# Exploring a minibinder's interface with a phospholipase-like protein

The target is a phospholipase-like protein from the NPAAA clade, or possibly one domain of it: MVGHQSSLFSLDLTKMVNMWDNEGDDEVNSIGQSPPMETVEGYQVKPEYVPILRKVFTKYGDVFKNSLVSTMTFRSMLLEMICHMISDLLDKNLDRISENELHNMIALANEIKNMKVNIEWLHIRLEEILEARQNLKQSGKLKEKKDSNKKVIETVKRELEECEAKKKALTAMLQSICDKETACKETLAIAEDESIKIDETVTYAKTKVRRFFKCSLVDGLL

The starting design is a minibinder of 65 residues: MSEKEKKKKKKKKDKMLKDFKRTFRFFQRKLDELKKSGEDEDIISALRNALYQYARERLKALKKF

All structures and binding effects here come from computation, with no experimental measurement.

The site combines helices and loops. The binder's first helix meets target Trp20 and Asp21, the loop around Pro35, and Thr73, Phe74 and Met77. Its second helix meets target residues including Leu13, Val69, Glu80, Met81, Leu108 and Met115. Each trial alters the incumbent, the best design so far, and is judged against it.

## Trial 1: Phe27→Leu and Ala46→Ile

What happens with a smaller side chain in the first helix and a larger one in the second?

Prediction: The variant ranks far lower. In the incumbent, Phe27 rests against target Met77 and Ala46 against target Met115. The variant cannot be placed reliably, and this trial cannot separate the two substitutions.

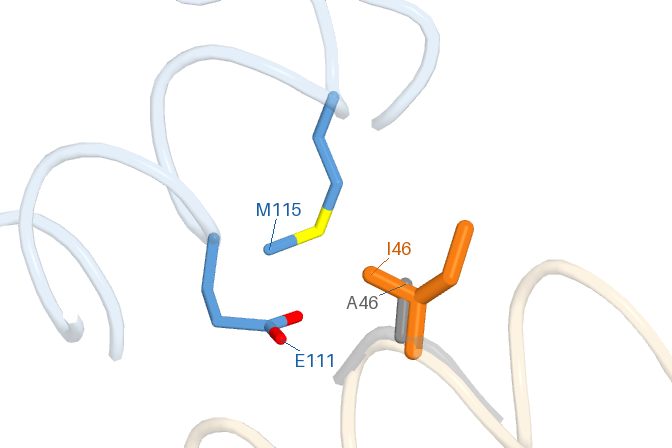
Ala46→Ile overlaid on the incumbent's pose, with the old side chain gray, the new one orange, and target Glu111 and Met115 blue. Throughout, dashed lines are the polar contacts of just the one model drawn; the text follows the consensus of the predictions, so the two can differ.

## Trial 2: Tyr54→Trp and Arg58→Asn

How does the second helix respond to a bigger ring and a short, neutral amide?

Prediction: The pair is predicted to be severely damaging. Tyr54 originally lies against target Glu80, Met81, His84 and Leu108, while Arg58 touches target His84 near Lys46. No trustworthy arrangement emerges to show what their replacements do.

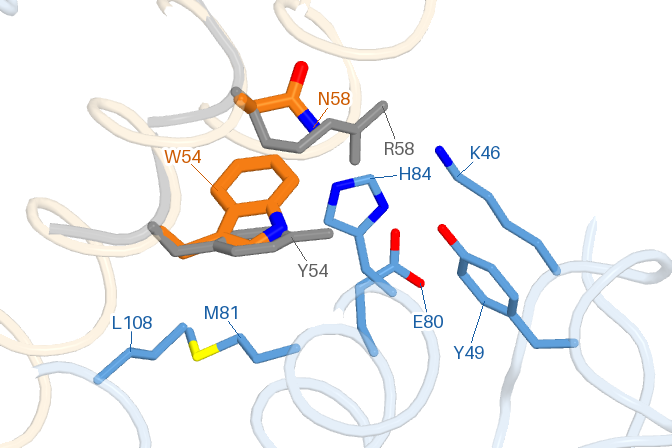
Tyr54→Trp and Arg58→Asn overlaid on the incumbent's pose, with target Lys46, Glu80, Met81 and His84.

## Trial 3: Tyr54→Phe

What does removing just the hydroxyl do?

Prediction: Predicted binding is much weaker. Phe54 keeps the contacts with target Met81, His84 and Leu108 but loses Glu80, while binder Leu59 gains target Met16. The hydroxyl probably matters as a polar partner for Glu80's carboxylate.

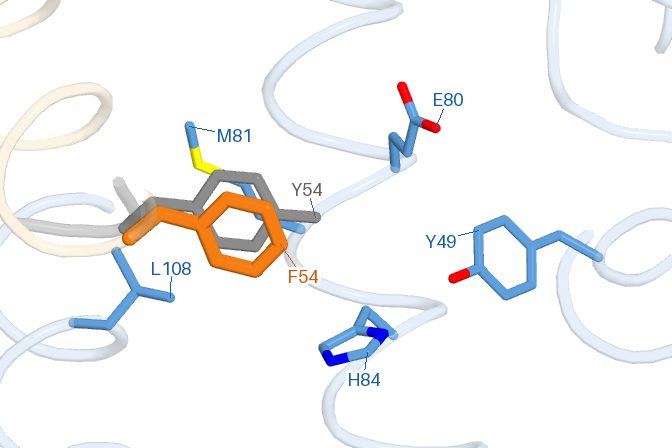
Tyr54→Phe with target Glu80, Met81, His84 and Leu108.

## Trial 4: Phe26→Met

How does a flexible chain compare with a ring in the first helix?

Prediction: It is far inferior by the score. Phe26 leans on target loop residue Ser34, whereas the methionine variant has no dependable placement. A flat, rigid ring may support this loop better.

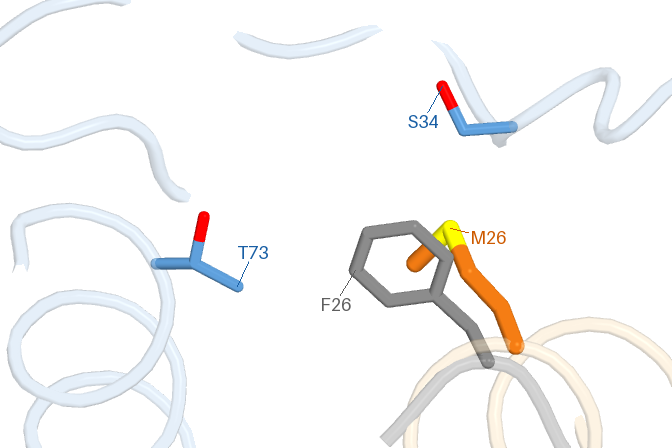
Phe26→Met with target Ser34 and Thr73.

## Trial 5: Arg58→Met

What if position 58 stays long but loses its charge?

Prediction: The design ranks far lower. Arg58 touches target His84 and sits near the similarly positive Lys46, so neutralizing it might seem helpful. Yet the modelled complex becomes uncertain, which the old contacts do not explain.

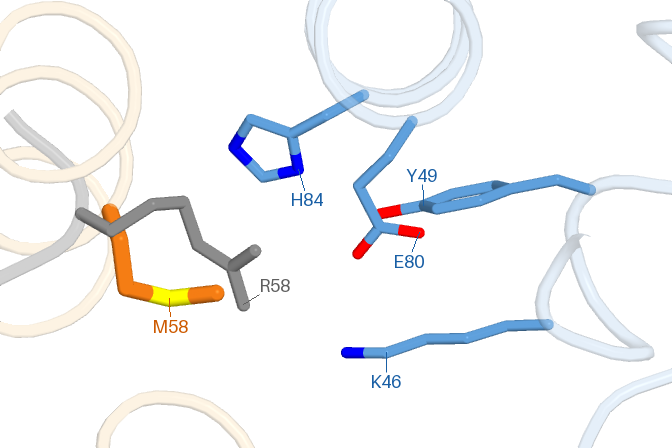
Arg58→Met overlaid on the incumbent's pose, with target Lys46, Glu80 and His84.

## Trial 6: Phe27→Leu

How does this substitution fare alone?

Prediction: It is predicted to be highly damaging. Without the ring that meets target Met77, the binder finds no convincing position. Leucine is hydrophobic too, so size or shape probably matters. This substitution could account for trial 1, leaving Ala46→Ile unresolved.

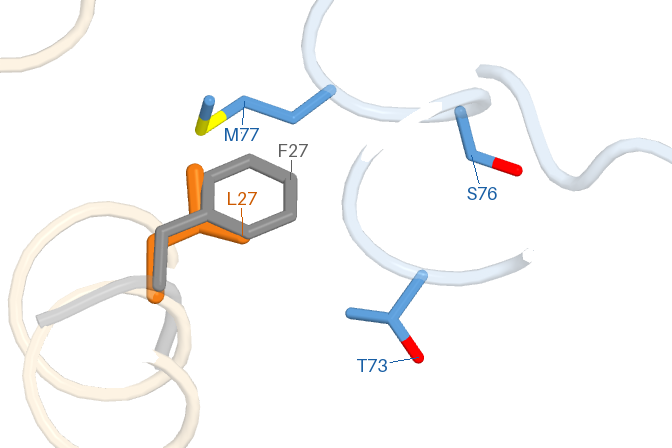
Phe27→Leu with target Thr73, Ser76 and Met77.

## Trial 7: Leu31→Phe

What does an extra ring one helical turn along do?

Prediction: Modelled binding is far weaker. Leu31 sits against target Phe74, and the variant's contacts cannot be assigned reliably. Aromatic rings often pair well, but this spot may lack room for another.

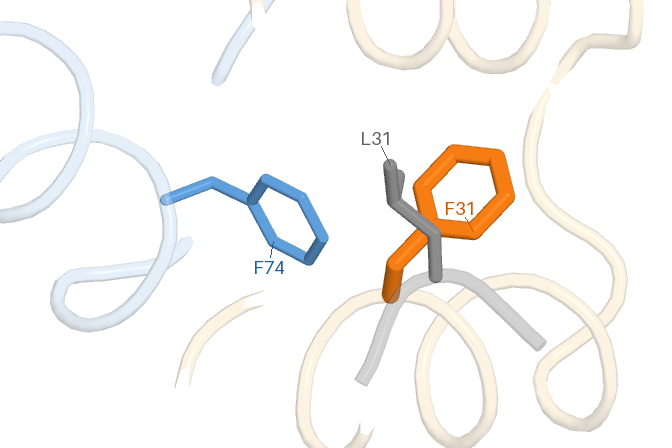
Leu31→Phe with target Phe74.

## Trial 8: Thr23→Glu and Asn49→Gln

What follows from an acid in the first helix and a longer amide in the second?

Prediction: The pair ranks much lower. Thr23 only grazes target Pro35, Lys46 and Glu80. Glu23 forms a salt bridge with Lys46 but brings negative charge close to Glu80. Position 49 stays peripheral, near target Glu111.

Binder Gln53 gains a hydrogen bond to target Asn104's backbone, while binder Phe26, Lys30 and Leu51 lose target Ser34, Thr73 and Met77, respectively. That lost packing may outweigh the gains, though neither substitution can be singled out.

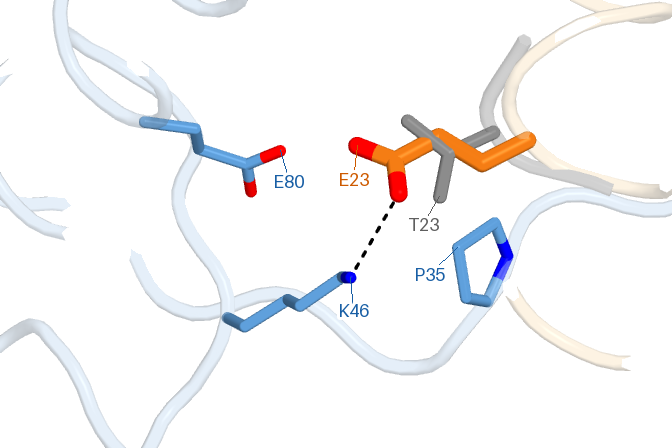
Thr23→Glu with target Pro35, Lys46 and Glu80.

## Trial 9: Arg29→Asn and Lys30→Ile

What if the first helix gives up two adjacent positive charges?

Prediction: The result is far inferior by the score. Arg29 skims the target loop from Ile31 to Gln33, and Lys30 lies along target Thr73 and Phe74. The variant's placement is too uncertain to reveal which substitution matters.

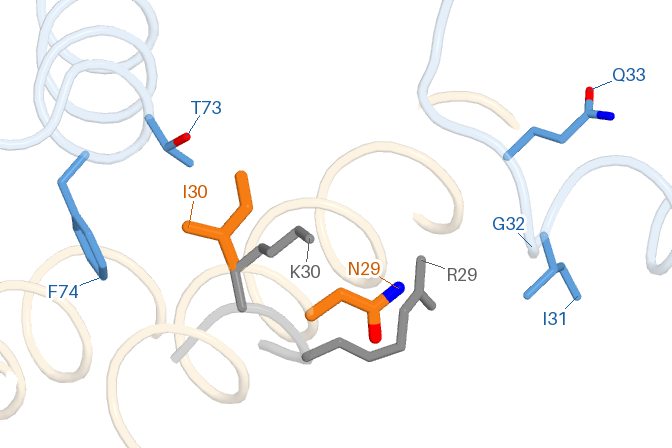
Arg29→Asn and Lys30→Ile with target Ile31, Gly32, Gln33, Thr73 and Phe74.

## Trial 10: Arg58→Gln

How does a neutral but polar residue perform here?

Prediction: Predicted binding is much weaker. Replacing the arginine beside target His84 again leaves no reliable complex. Together with the methionine result, this suggests that arginine's charge or reach matters.

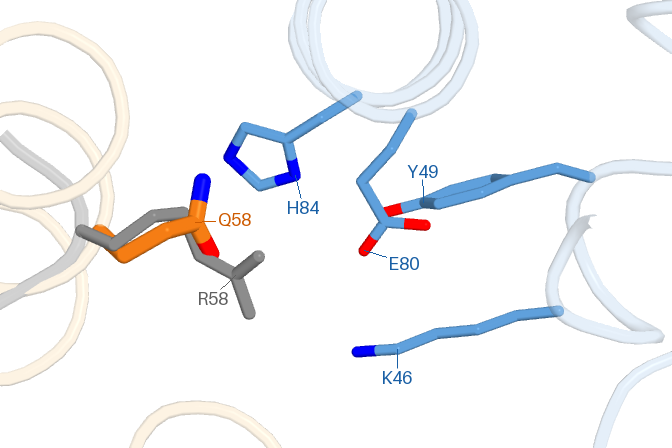
Arg58→Gln overlaid on the incumbent's pose, with target Lys46, Glu80 and His84.

## Trial 11: Arg29→His and Tyr52→Lys

What happens when the first helix gains a ring and the second loses one?

Prediction: The variant ranks lower, so the starting design remains the incumbent. His29 sits more closely against target Ile31 and Gly32 than arginine does. Tyr52's packing with target Ser10 and Leu13, however, dwindles to a faint touch between Lys52 and Leu13.

The binder also shifts, and its Glu57 loses a hydrogen bond to target Asn104. Losing the tyrosine is a plausible cause, but it is not isolated.

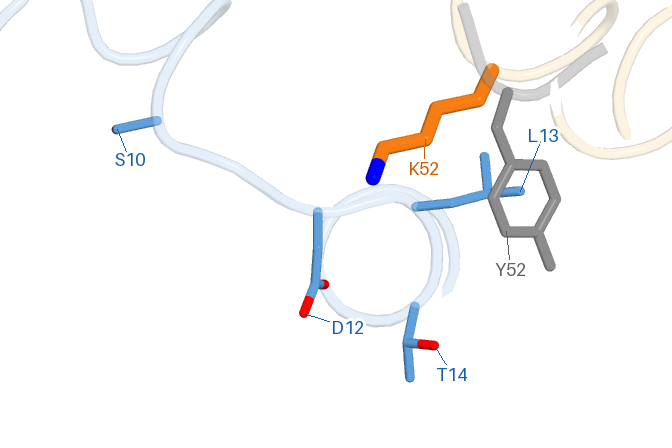
Tyr52→Lys with target Ser10, Leu13 and Thr14.

## Trial 12: Gln53→Met

How does a nonpolar chain compare with an amide in the second helix?

Prediction: It is predicted to be advantageous, and Met53 joins the incumbent. Both residues contact target Ala107 and Leu108. Methionine gives up a hydrogen bond to Leu108's backbone and adds contact with target Glu111. Nonpolar packing may be worth more here than that bond, since burying an amide means stripping away its water.

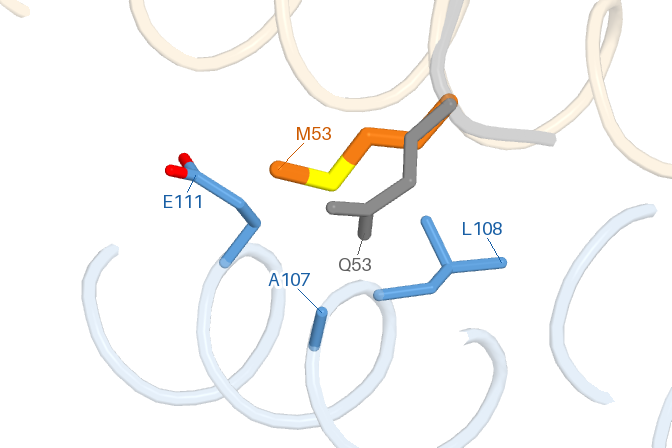
Gln53→Met with target Ala107, Leu108 and Glu111.

## Trial 13: Thr23→Asp and Ile43→Tyr

What comes of a short acid in the first helix and an aromatic residue in the second?

Prediction: The pair ranks higher, and both substitutions carry forward. Where threonine makes only glancing contact, Asp23 forms a salt bridge with target Lys46 and rests against Pro35, although it is near the like charge of target Glu80. Position 43 trades target Leu68 for Val69, and binder Leu47 loses target Leu78.

Glu23 makes the same salt bridge in trial 8, so the bridge alone cannot explain the difference. Aspartate's shorter reach may fit better, or the accompanying substitutions may decide both outcomes.

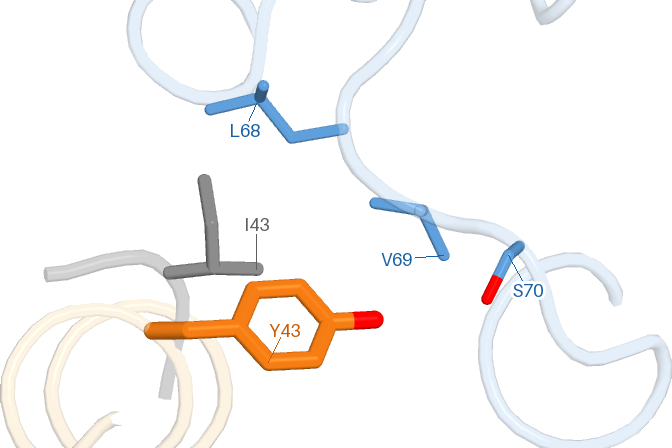
Ile43→Tyr with target Leu68, Val69 and Ser70.

## Trial 14: Leu31→Ile

What does moving the side chain's branch point do?

Prediction: It is predicted to be tolerated, ranking about the same, and the incumbent keeps Leu31. Either isomer contacts target Phe74, consistent with a spot suited to medium aliphatic residues. Elsewhere, binder Phe24 gains target Val17 and binder Asp23 loses target Pro35.

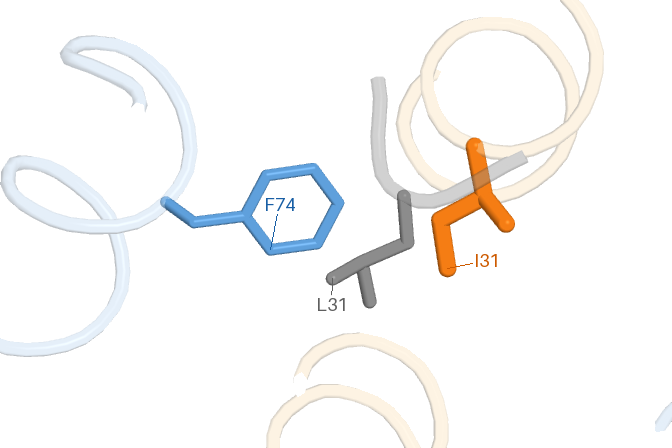
Leu31→Ile with target Phe74.

## Trial 15: Arg22→Phe

How does a ring fare in place of this first-helix charge?

Prediction: Computed binding is weaker, so Arg22 stays. Arginine only brushes target Pro36, whereas Phe22 lies against target Gln33, Ser34 and Pro35. Binder Tyr43 gains target Leu68, but binder Asp23 and Phe26 lose Pro35 and Ser34, respectively. The new ring may compete with its neighbours for the loop.

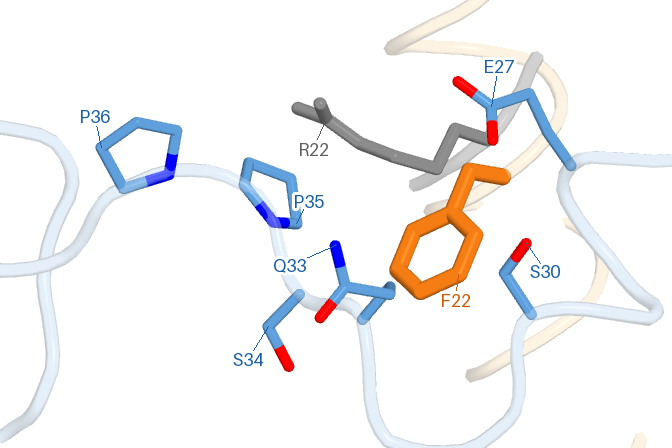
Arg22→Phe with target Gln33, Ser34, Pro35 and Pro36.

## Trial 16: Phe27→Tyr

What does adding a hydroxyl to this ring do?

Prediction: Predicted binding is stronger, and the variant becomes the incumbent. Tyr27 keeps phenylalanine's contacts with target Thr73 and Met77. Binder Arg22 gains target Gln33, and binder Arg58 forms a salt bridge with target Glu80. The benefit may be indirect, as the ring's own partners do not change.

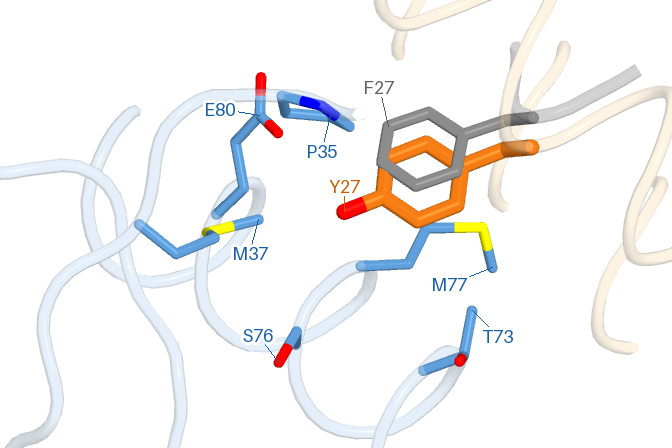
Phe27→Tyr with target Thr73, Met77 and Glu80.

## Trial 17: Phe20→Leu

How does leucine compare with phenylalanine earlier in the first helix?

Prediction: The two are about level by the score, and Phe20 stays. Both contact target Trp20, suggesting that a hydrophobic surface suffices. The Arg22 contact and Arg58 salt bridge gained in trial 16 disappear, which cautions against crediting them for that improvement.

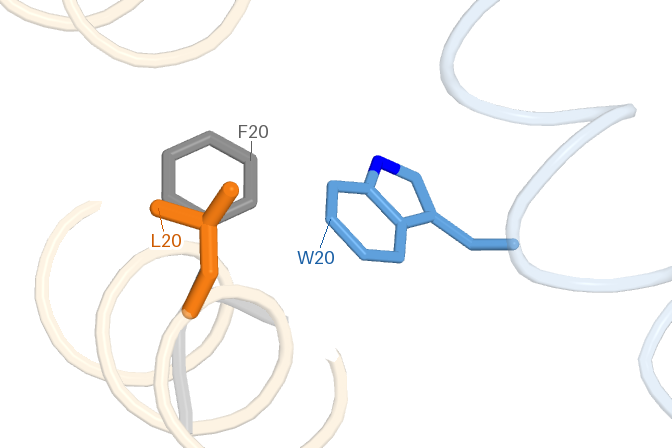
Phe20→Leu with target Trp20.

## Trial 18: Leu59→Phe

What does a ring do late in the second helix?

Prediction: Predicted binding is essentially unchanged, and Leu59 stays. Leucine contacts target Met16 and Trp20, while phenylalanine meets Met19 instead, perhaps an even exchange of hydrophobic surfaces. Binder Arg22 also loses target Gln33.

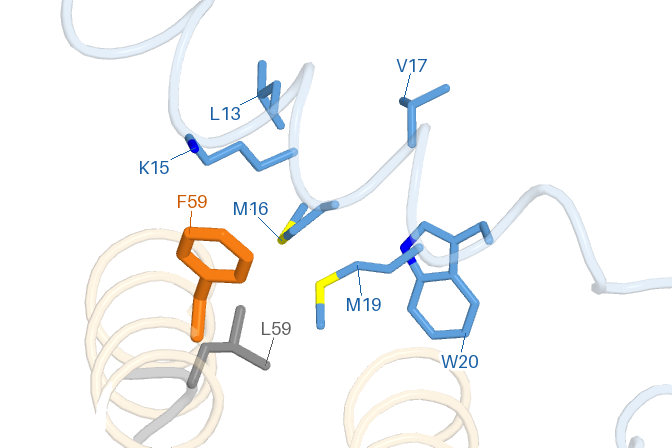
Leu59→Phe with target Met16, Met19 and Trp20.

## The resulting design

The best design carries Thr23→Asp, Phe27→Tyr, Ile43→Tyr and Gln53→Met. It ranks far higher than the start, and its interface is predicted with confidence.

Its sequence is: MSEKEKKKKKKKKDKMLKDFKRDFRFYQRKLDELKKSGEDEDYISALRNALYMYARERLKALKKF

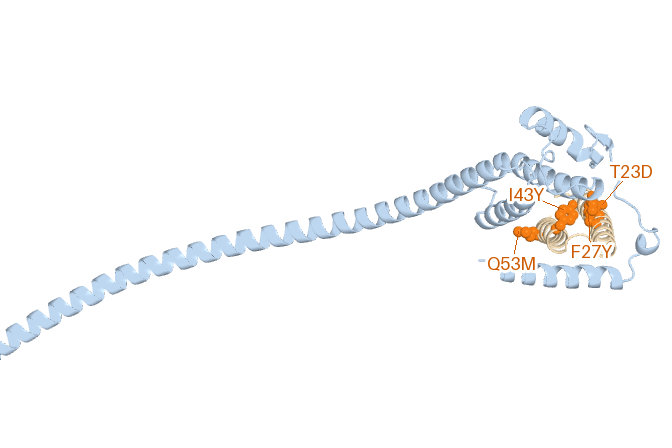
The whole final complex, with the target pale blue, the binder pale orange and the side chains that differ from the start as orange spheres.

## What this target wants from a binder

On the binder's first helix, the predictions favor aromatic rings at 26 and 27, facing target Ser34, Pro35, Thr73 and Met77, with tyrosine preferred at 27. Position 31 takes leucine or isoleucine against target Phe74, and position 20 takes phenylalanine or leucine against target Trp20.

On the second helix, they favor Met53 against target Leu108 and Glu111, together with Tyr54 and Arg58. In the final model, these last two engage target Glu80 through a hydrogen bond and a salt bridge, respectively. Position 59 accepts leucine or phenylalanine. Binder Asp23 by target Lys46 and binder Tyr43 by target Val69 are supported only as a pair, and the case for keeping Tyr52 against target Leu13 also rests on a paired trial.

The predictions argue against replacing the rings at binder positions 26 and 27 with nonaromatic chains, removing Tyr54's hydroxyl, neutralizing Arg58, or placing phenylalanine at 22 or 31.